Substitutions in a minibinder against a DUF4145 domain-containing protein

The target is a DUF4145 domain-containing protein from Pseudomonadota.

Target sequence: MLLDIPGKTHFDACIHLREASALYFADPGAAMNCARAAIEVVVTDLGVKRFSVVNGKRKPTNLHQRILALTTKYKEVVDLLLAIKCLGNAGSHDGKTPDSGDLRVTFNLLEHVLSEIYEAKPTTVNVIAKKVNKKKGPLK

Starting binder: HNYYRIDKIMGNVRFIGVIEKDGEEYVVFKVKTKKGTRTVEIPAMLANAILKLASKNEEKFKKLFRELIDNQLRKLQ

Predicted complex (target, then binder):
Amino acid sequence: MLLDIPGKTHFDACIHLREASALYFADPGAAMNCARAAIEVVVTDLGVKRFSVVNGKRKPTNLHQRILALTTKYKEVVDLLLAIKCLGNAGSHDGKTPDSGDLRVTFNLLEHVLSEIYEAKPTTVNVIAKKVNKKKGPLK
Amino acid sequence: HNYYRIDKIMGNVRFIGVIEKDGEEYVVFKVKTKKGTRTVEIPAMLANAILKLASKNEEKFKKLFRELIDNQLRKLQ
């Protein structure tokens, strides 16, 4: 395992992170996708729904909006999760697939994020999901 | 954003300025390496998120920021 995963981390997120660790050197792009899947599970575990109702029908809510819907007590975690997502979008210049260095940064950031969520007692259990089907401010 | 704190904390990294490329902001640092001084650009969103850790957990900030700098240096080669 290429990062320390807190023991209270949701089981499905741990599976995704184990898969990401297995792909680390062979296929960093695929590993980054597994890391993103782990983030999706964590955000759901914190109470943010995967779907929203738009005009009476269920639509998947994108990860960016779901991260922004985390409560204000998770503000620092929101910023870190958005930064990780930004790394997964192939960085700054040419849309190039993330490499093992980008994944290493991601794992180090995720280690901190998971520690804040699953080792920071008891605040993790008080998460209240916010509406995720629209945004009030500009995306930074 | 007080990027000048990084110079005091990291020792071999100096904040130079902020630039914009394709609508995205980057924070620019000079980094002293064994092969000389290099200039690295870090997405501002990422730098800002990590910098917030400096007041809460300086050791974790140093680790994360060093990893980020090393990753950018590796890409310059």

Every structure and binding effect here is computed, and none is measured.

Swapping in Ile50Tyr, Lys52Tyr and Leu53Tyr is predicted to leave the binder a much weaker binder of the target. In the starting design, our reference, these helix 2 residues meet the target's Leu109, Asp79 and His112 respectively, Lys52 through a salt bridge. The variant has no reliable pose, but crowding by the rings and the lost charge are plausible causes.

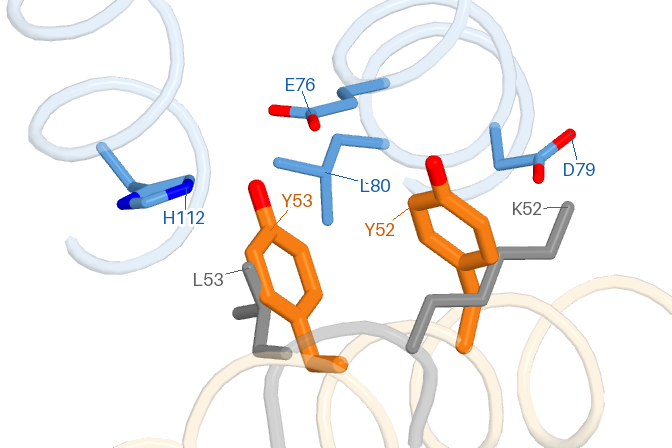
Leu53Tyr and Lys52Tyr near target Glu76, Asp79, Leu80 and His112, with old side chains gray, new ones orange and target residues blue. Only one of the repeated predictions is pictured each time, with dashes for its possible hydrogen bonds; only those that persist from model to model count as bonds in the text.

The way I see it, Met45Ile is a non-event for predicted binding. Met45, in helix 2, rests against the target's Leu82, and isoleucine keeps that contact while adding Cys86. Either hydrophobic side chain seems to serve, and the reference stays.

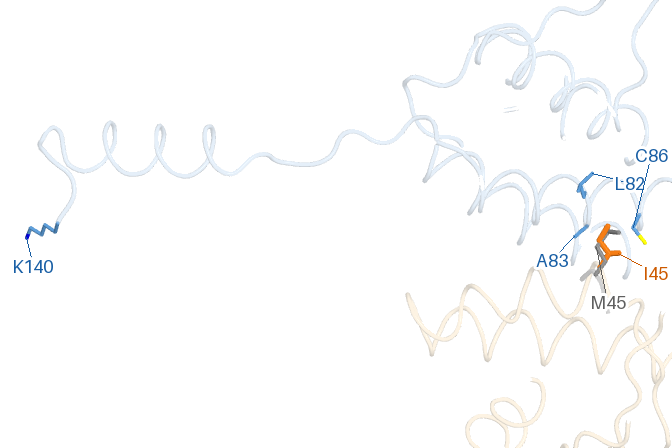
Met45Ile with target Leu82, Ala83, Cys86 and Lys140.

Change: Leu53Glu, Lys56Arg and Leu64Lys. Predicted effect on the binder's hold: far looser. In the reference, Leu53 touches the target's His112, Lys56 pairs with its Glu76, and Leu64, in helix 3, covers its Asn108 and Leu109. The variant cannot be placed with confidence. I suspect the cost of burying charges where leucines sat, since arginine at least preserves the charge at 56.

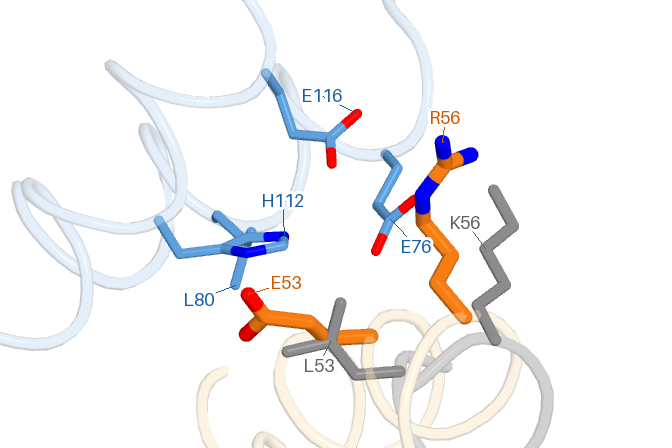
Lys56Arg and Leu53Glu, overlaid on the earlier pose, with target Glu76, Leu80, His112 and Glu116.

Flag on Arg74Lys with Lys75Phe: possible large affinity loss, as modelled. These helix 3 residues originally form salt bridges with the target's Asp99 and Asp102, respectively. No dependable pose emerges, but lysine has a shorter reach than arginine and phenylalanine has no charge, so both pairings may suffer.

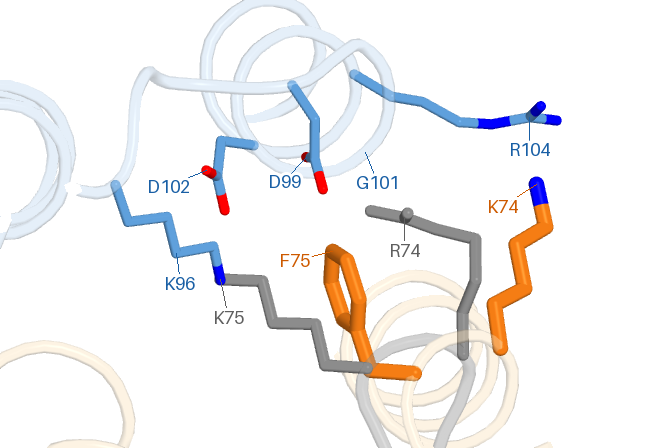
Arg74Lys and Lys75Phe with target Lys96, Asp99, Gly101, Asp102 and Arg104.

Swapping in Ala49Gly and Lys52Arg should, by prediction, leave an about equally good binder. Glycine largely gives up the helix 2 alanine's contact with the target's Asp79 and Leu80. Arg52 keeps the Asp79 salt bridge and lies against Asp79 and Glu76, but also approaches the target's like-charged Lys75. The binder's Lys56 gains packing on Glu76. These shifts may cancel, and neither substitution is kept.

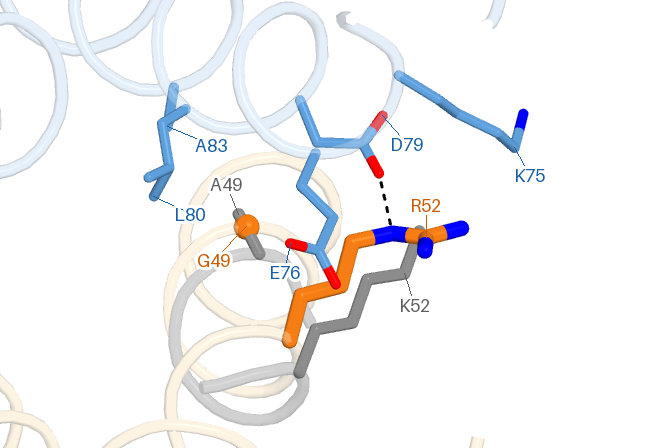
Lys52Arg and Ala49Gly with target Lys75, Glu76, Asp79, Leu80 and Ala83.

As I read the prediction, Ala49Gln, Lys63Tyr and Lys75Asn together are a major loss for binding. The variant's placement is uncertain, so only the old contacts offer clues. Glutamine may not fit where Ala49 meets the target's Asp79 and Leu80, and asparagine cannot replace the salt bridge to its Asp102. The binder's Lys63, in helix 3, only grazes target Asn108, so its role is harder to judge.

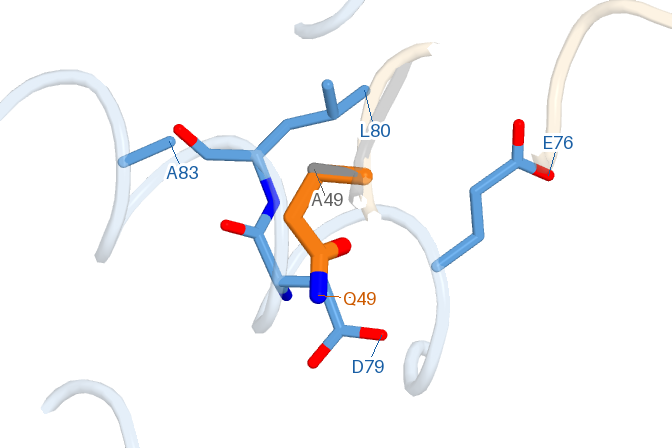
Ala49Gln, overlaid on the earlier pose, with target Glu76, Asp79, Leu80 and Ala83.

Change: Lys56Leu, Asn71Arg and Arg74Gln. Computed effect on the hold: looser. Positions 56 and 74 lose the charges that paired with the target's Glu76 and Asp99. Asn71, in helix 3, had nestled against its Gly101 and Val105 and hydrogen-bonded to Asp102, a spot that may be cramped for arginine. Without a trustworthy pose, I cannot divide the blame.

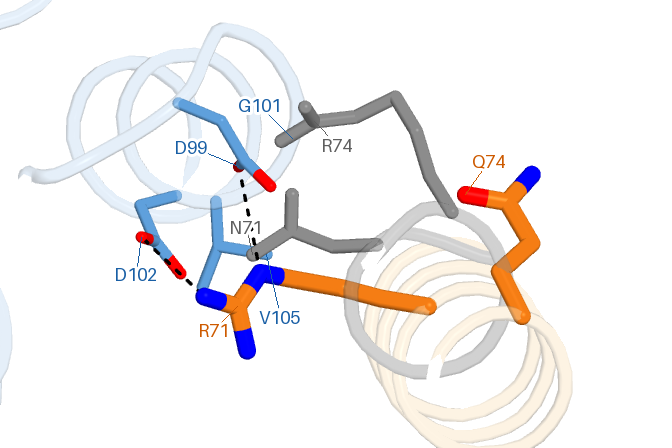
Asn71Arg and Arg74Gln with target Asp99, Gly101, Asp102 and Val105.

Flag on Leu46Gln with Glu67Phe: possible steep drop in predicted affinity. In the reference, Leu46 in helix 2 sits on the target's Ala83 and Leu87, while Glu67 in helix 3 forms a salt bridge with its Arg104. No clear binding position is found. A polar amide on that greasy patch looks costly, though the phenylalanine could contribute too.

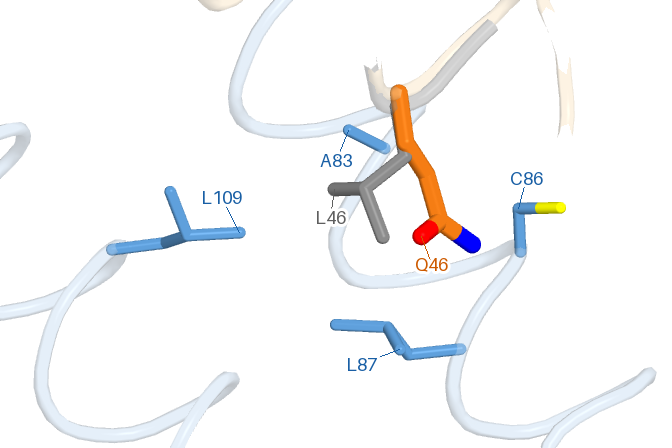
Leu46Gln with target Ala83, Cys86, Leu87 and Leu109.

Swapping in Ala49Leu, Lys52Gly and Lys75Gln is expected to leave a far weaker binder, with no convincing pose. This removes the salt bridges to the target's Asp79 and Asp102 and again enlarges the side chain facing its Asp79 and Leu80. Glycine may also destabilize helix 2, so several explanations compete.

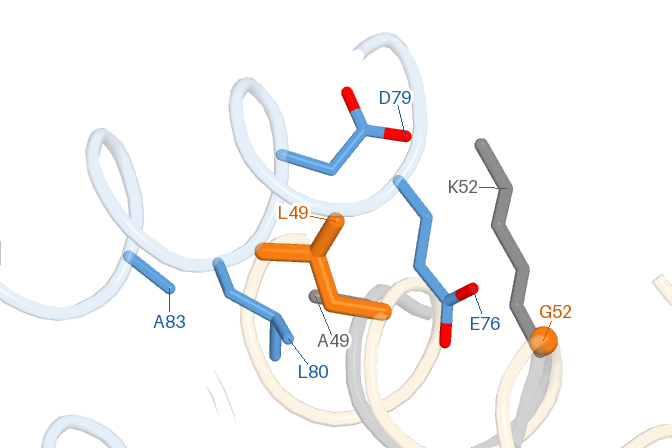
Ala49Leu and Lys52Gly, overlaid on the earlier pose, with target Glu76, Asp79, Leu80 and Ala83.

To my eye, Leu68Arg is a heavy loss for predicted binding. Leu68, in helix 3, only brushes the target's Val105, yet this substitution alone leaves the complex without a settled pose. So light a contact hardly explains that. Perhaps arginine brings charge into a nonpolar space or disturbs the binder's own packing.

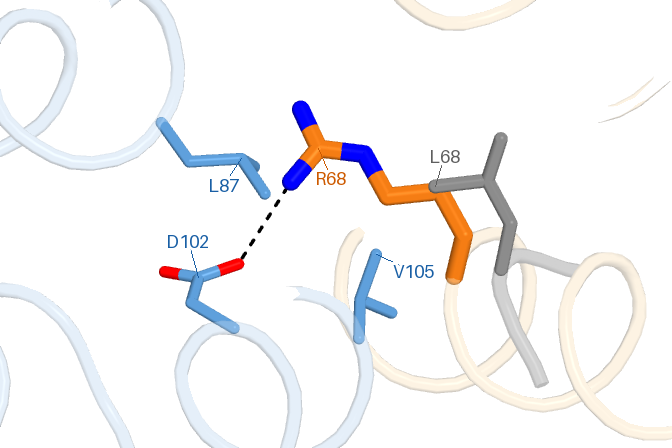
Leu68Arg with target Leu87, Asp102 and Val105.

Change: Leu46Phe, Ile50Phe and Glu67Met. Modelled effect on the hold: neither tighter nor looser to any clear degree. Phe46 retains the target's Ala83 and Leu87 and adds Cys86, while Phe50 stays on its Leu109. Met67 trades the Arg104 salt bridge for packing against Arg104 and Asn108. Rings evidently fit here and that bridge seems dispensable, but the reference is unchanged.

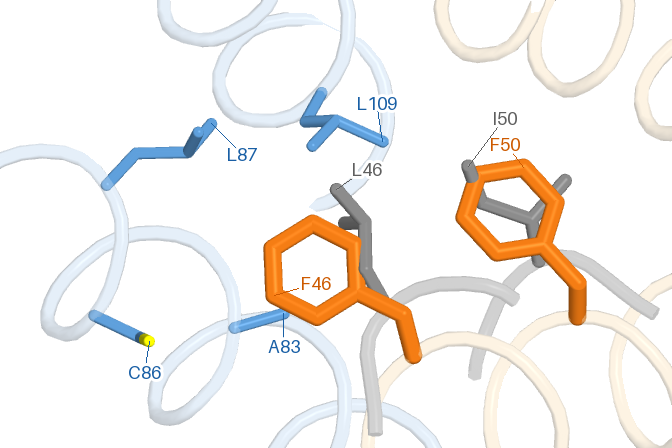
Leu46Phe and Ile50Phe with target Ala83, Cys86, Leu87 and Leu109.

Flag on Pro43Met with Glu67Leu: possible affinity gain, according to the prediction. Pro43, in strand 3, had no lasting target contact, whereas methionine reaches the target's Cys86. Leu67 gives up the Arg104 salt bridge and leans on Asn108. The binder's Met45, Lys52 and Leu68 gain packing on Cys86, Asp79 and Val105 respectively, while Leu46 loses Leu87. Broader nonpolar contact may be the reason, though neither substitution is tested alone. This variant becomes the reference.

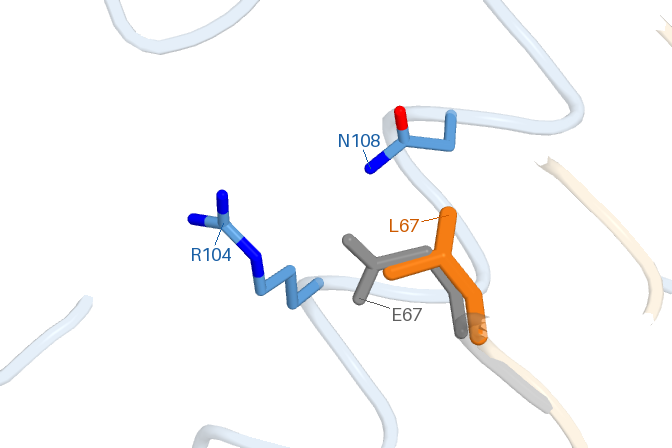
Glu67Leu with target Arg104 and Asn108.

Swapping in Met45Ile, Lys52Gln and Leu67Arg is predicted to leave a weaker binder than this new reference. Ile45 touches the target's Leu82, Ala83 and Cys86, just as methionine does. Gln52 reduces the Asp79 salt bridge to a hydrogen bond. Arg67 hydrogen-bonds to the target's Asn108 and lies against Val105 and Arg104, putting positive charges close together. The charge changes seem the likelier culprits.

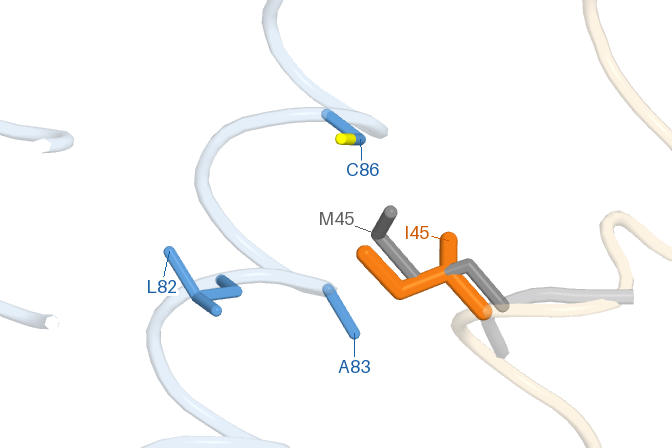
Met45Ile with target Leu82, Ala83 and Cys86.

The way I see it, Met45Ile alone on this reference makes no real difference to computed binding. Both side chains cover the target's Leu82, Ala83 and Cys86, so methionine stays. This also supports tracing the previous loss to position 52, 67 or both.

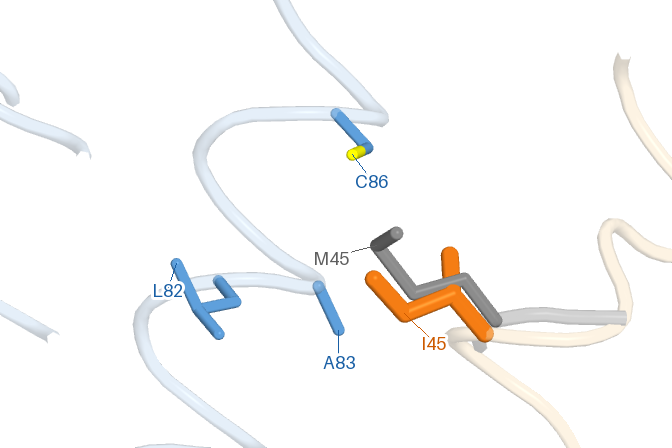
Met45Ile beside target Leu82, Ala83 and Cys86.

Change: Leu64Phe. Predicted effect on the hold: tighter. The ring keeps leucine's contacts with the target's Asn108 and Leu109 and extends to His112. That histidine loses contact with the binder's Leu53 and gains a hydrogen bond with its Lys60. A broad hydrophobic face probably fills this site better, and Phe64 joins the reference.

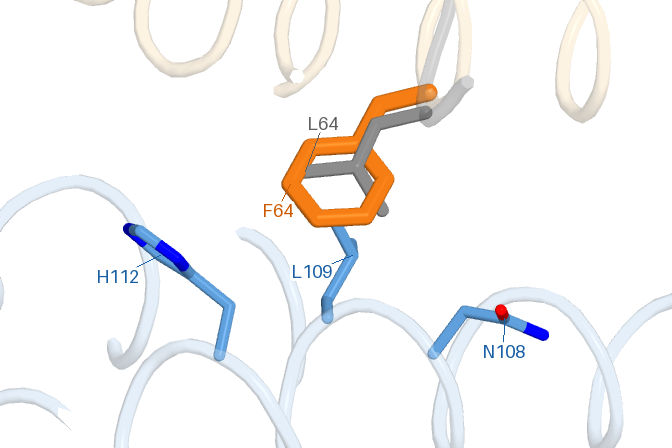
Leu64Phe with target Asn108, Leu109 and His112.

Flag on His1Ser, Ile6Val and Met45Ile: possible gain in modelled affinity. Position 1, in a loop, and position 6, in helix 1, have no persistent target contact before or after. Ile45 keeps the target's Leu82, Ala83 and Cys86, and the binder's Leu68 slips off Val105. The contacts do not explain the gain, and Met45Ile was neutral alone. All three are carried forward.

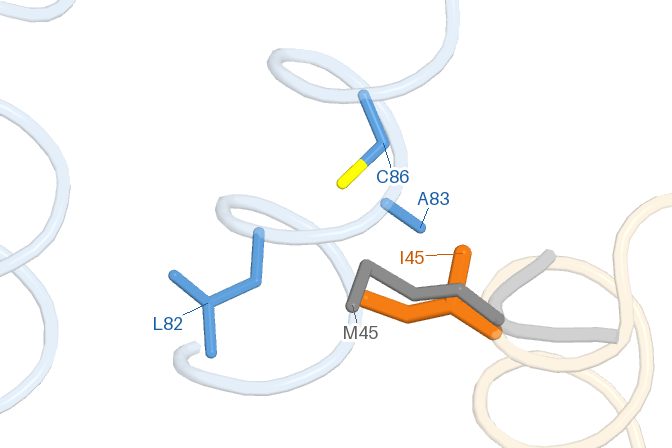
Met45Ile facing target Leu82, Ala83 and Cys86.

Swapping in Phe64Ser is expected to leave a weaker binder. Serine hydrogen-bonds to the target's Asn108 and His112 but loses the ring's packing on both and on Leu109. The binder's Leu53 returns to His112, and Lys60 loses its hydrogen bond there. The new polar contacts apparently cannot replace hydrophobic coverage, so Phe64 stays.

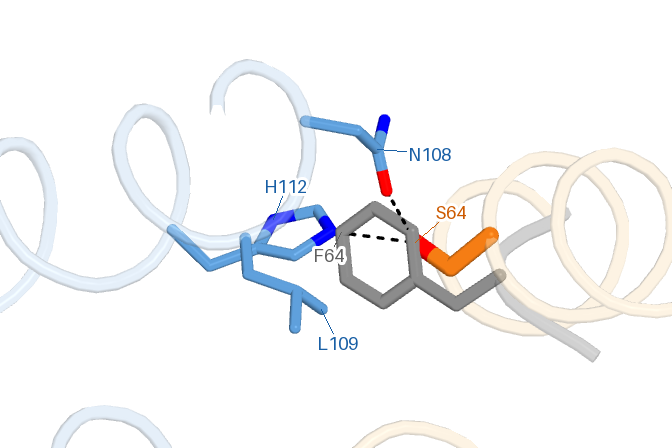
Phe64Ser with target Asn108, Leu109 and His112.

The best design carries His1Ser, Ile6Val, Pro43Met, Met45Ile, Leu64Phe and Glu67Leu. It is predicted to bind far better than the start, with a confidently modelled interface.

Final binder: SNYYRVDKIMGNVRFIGVIEKDGEEYVVFKVKTKKGTRTVEIMAILANAILKLASKNEEKFKKFFRLLIDNQLRKLQ

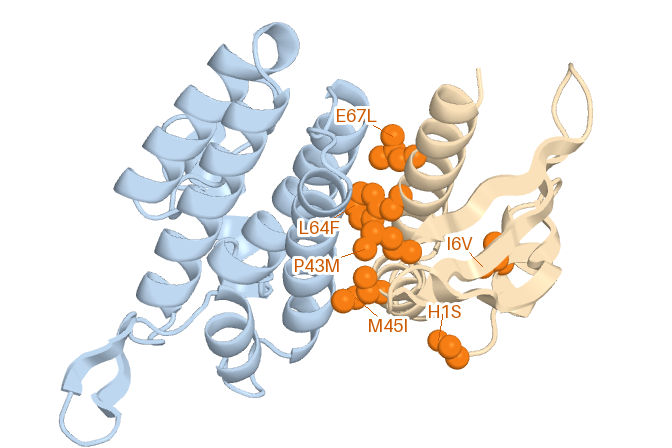
The final complex, with the target pale blue, the binder pale orange and side chains that differ from the start as orange spheres.

For this target, the predictions favor a hydrophobic center edged with positive charges. The clearest preference is at binder position 64, where phenylalanine beats leucine and serine against the target's Asn108, Leu109 and His112. Met43, on target Cys86 and Ala90, and Leu67, on Asn108, are favored as a pair. Position 45 takes methionine or isoleucine over the target's Leu82, Ala83 and Cys86. Positions 46 and 50 suit nonpolar side chains facing Ala83 and Leu109, and a small residue looks safest at 49.

Around the edge, the predictions favor keeping the binder's Lys52, Lys56, Arg74 and Lys75 opposite the target's Asp79, Glu76, Asp99 and Asp102, respectively. Binder Asn71 and Lys60 supply hydrogen bonds to Asp102 and His112. They argue against arginine at 68 and, less certainly because those substitutions came in groups, against removing the edge charges, enlarging 49, putting polar or charged residues at 46 or 53, or placing a positive charge at 67 beside the target's Arg104.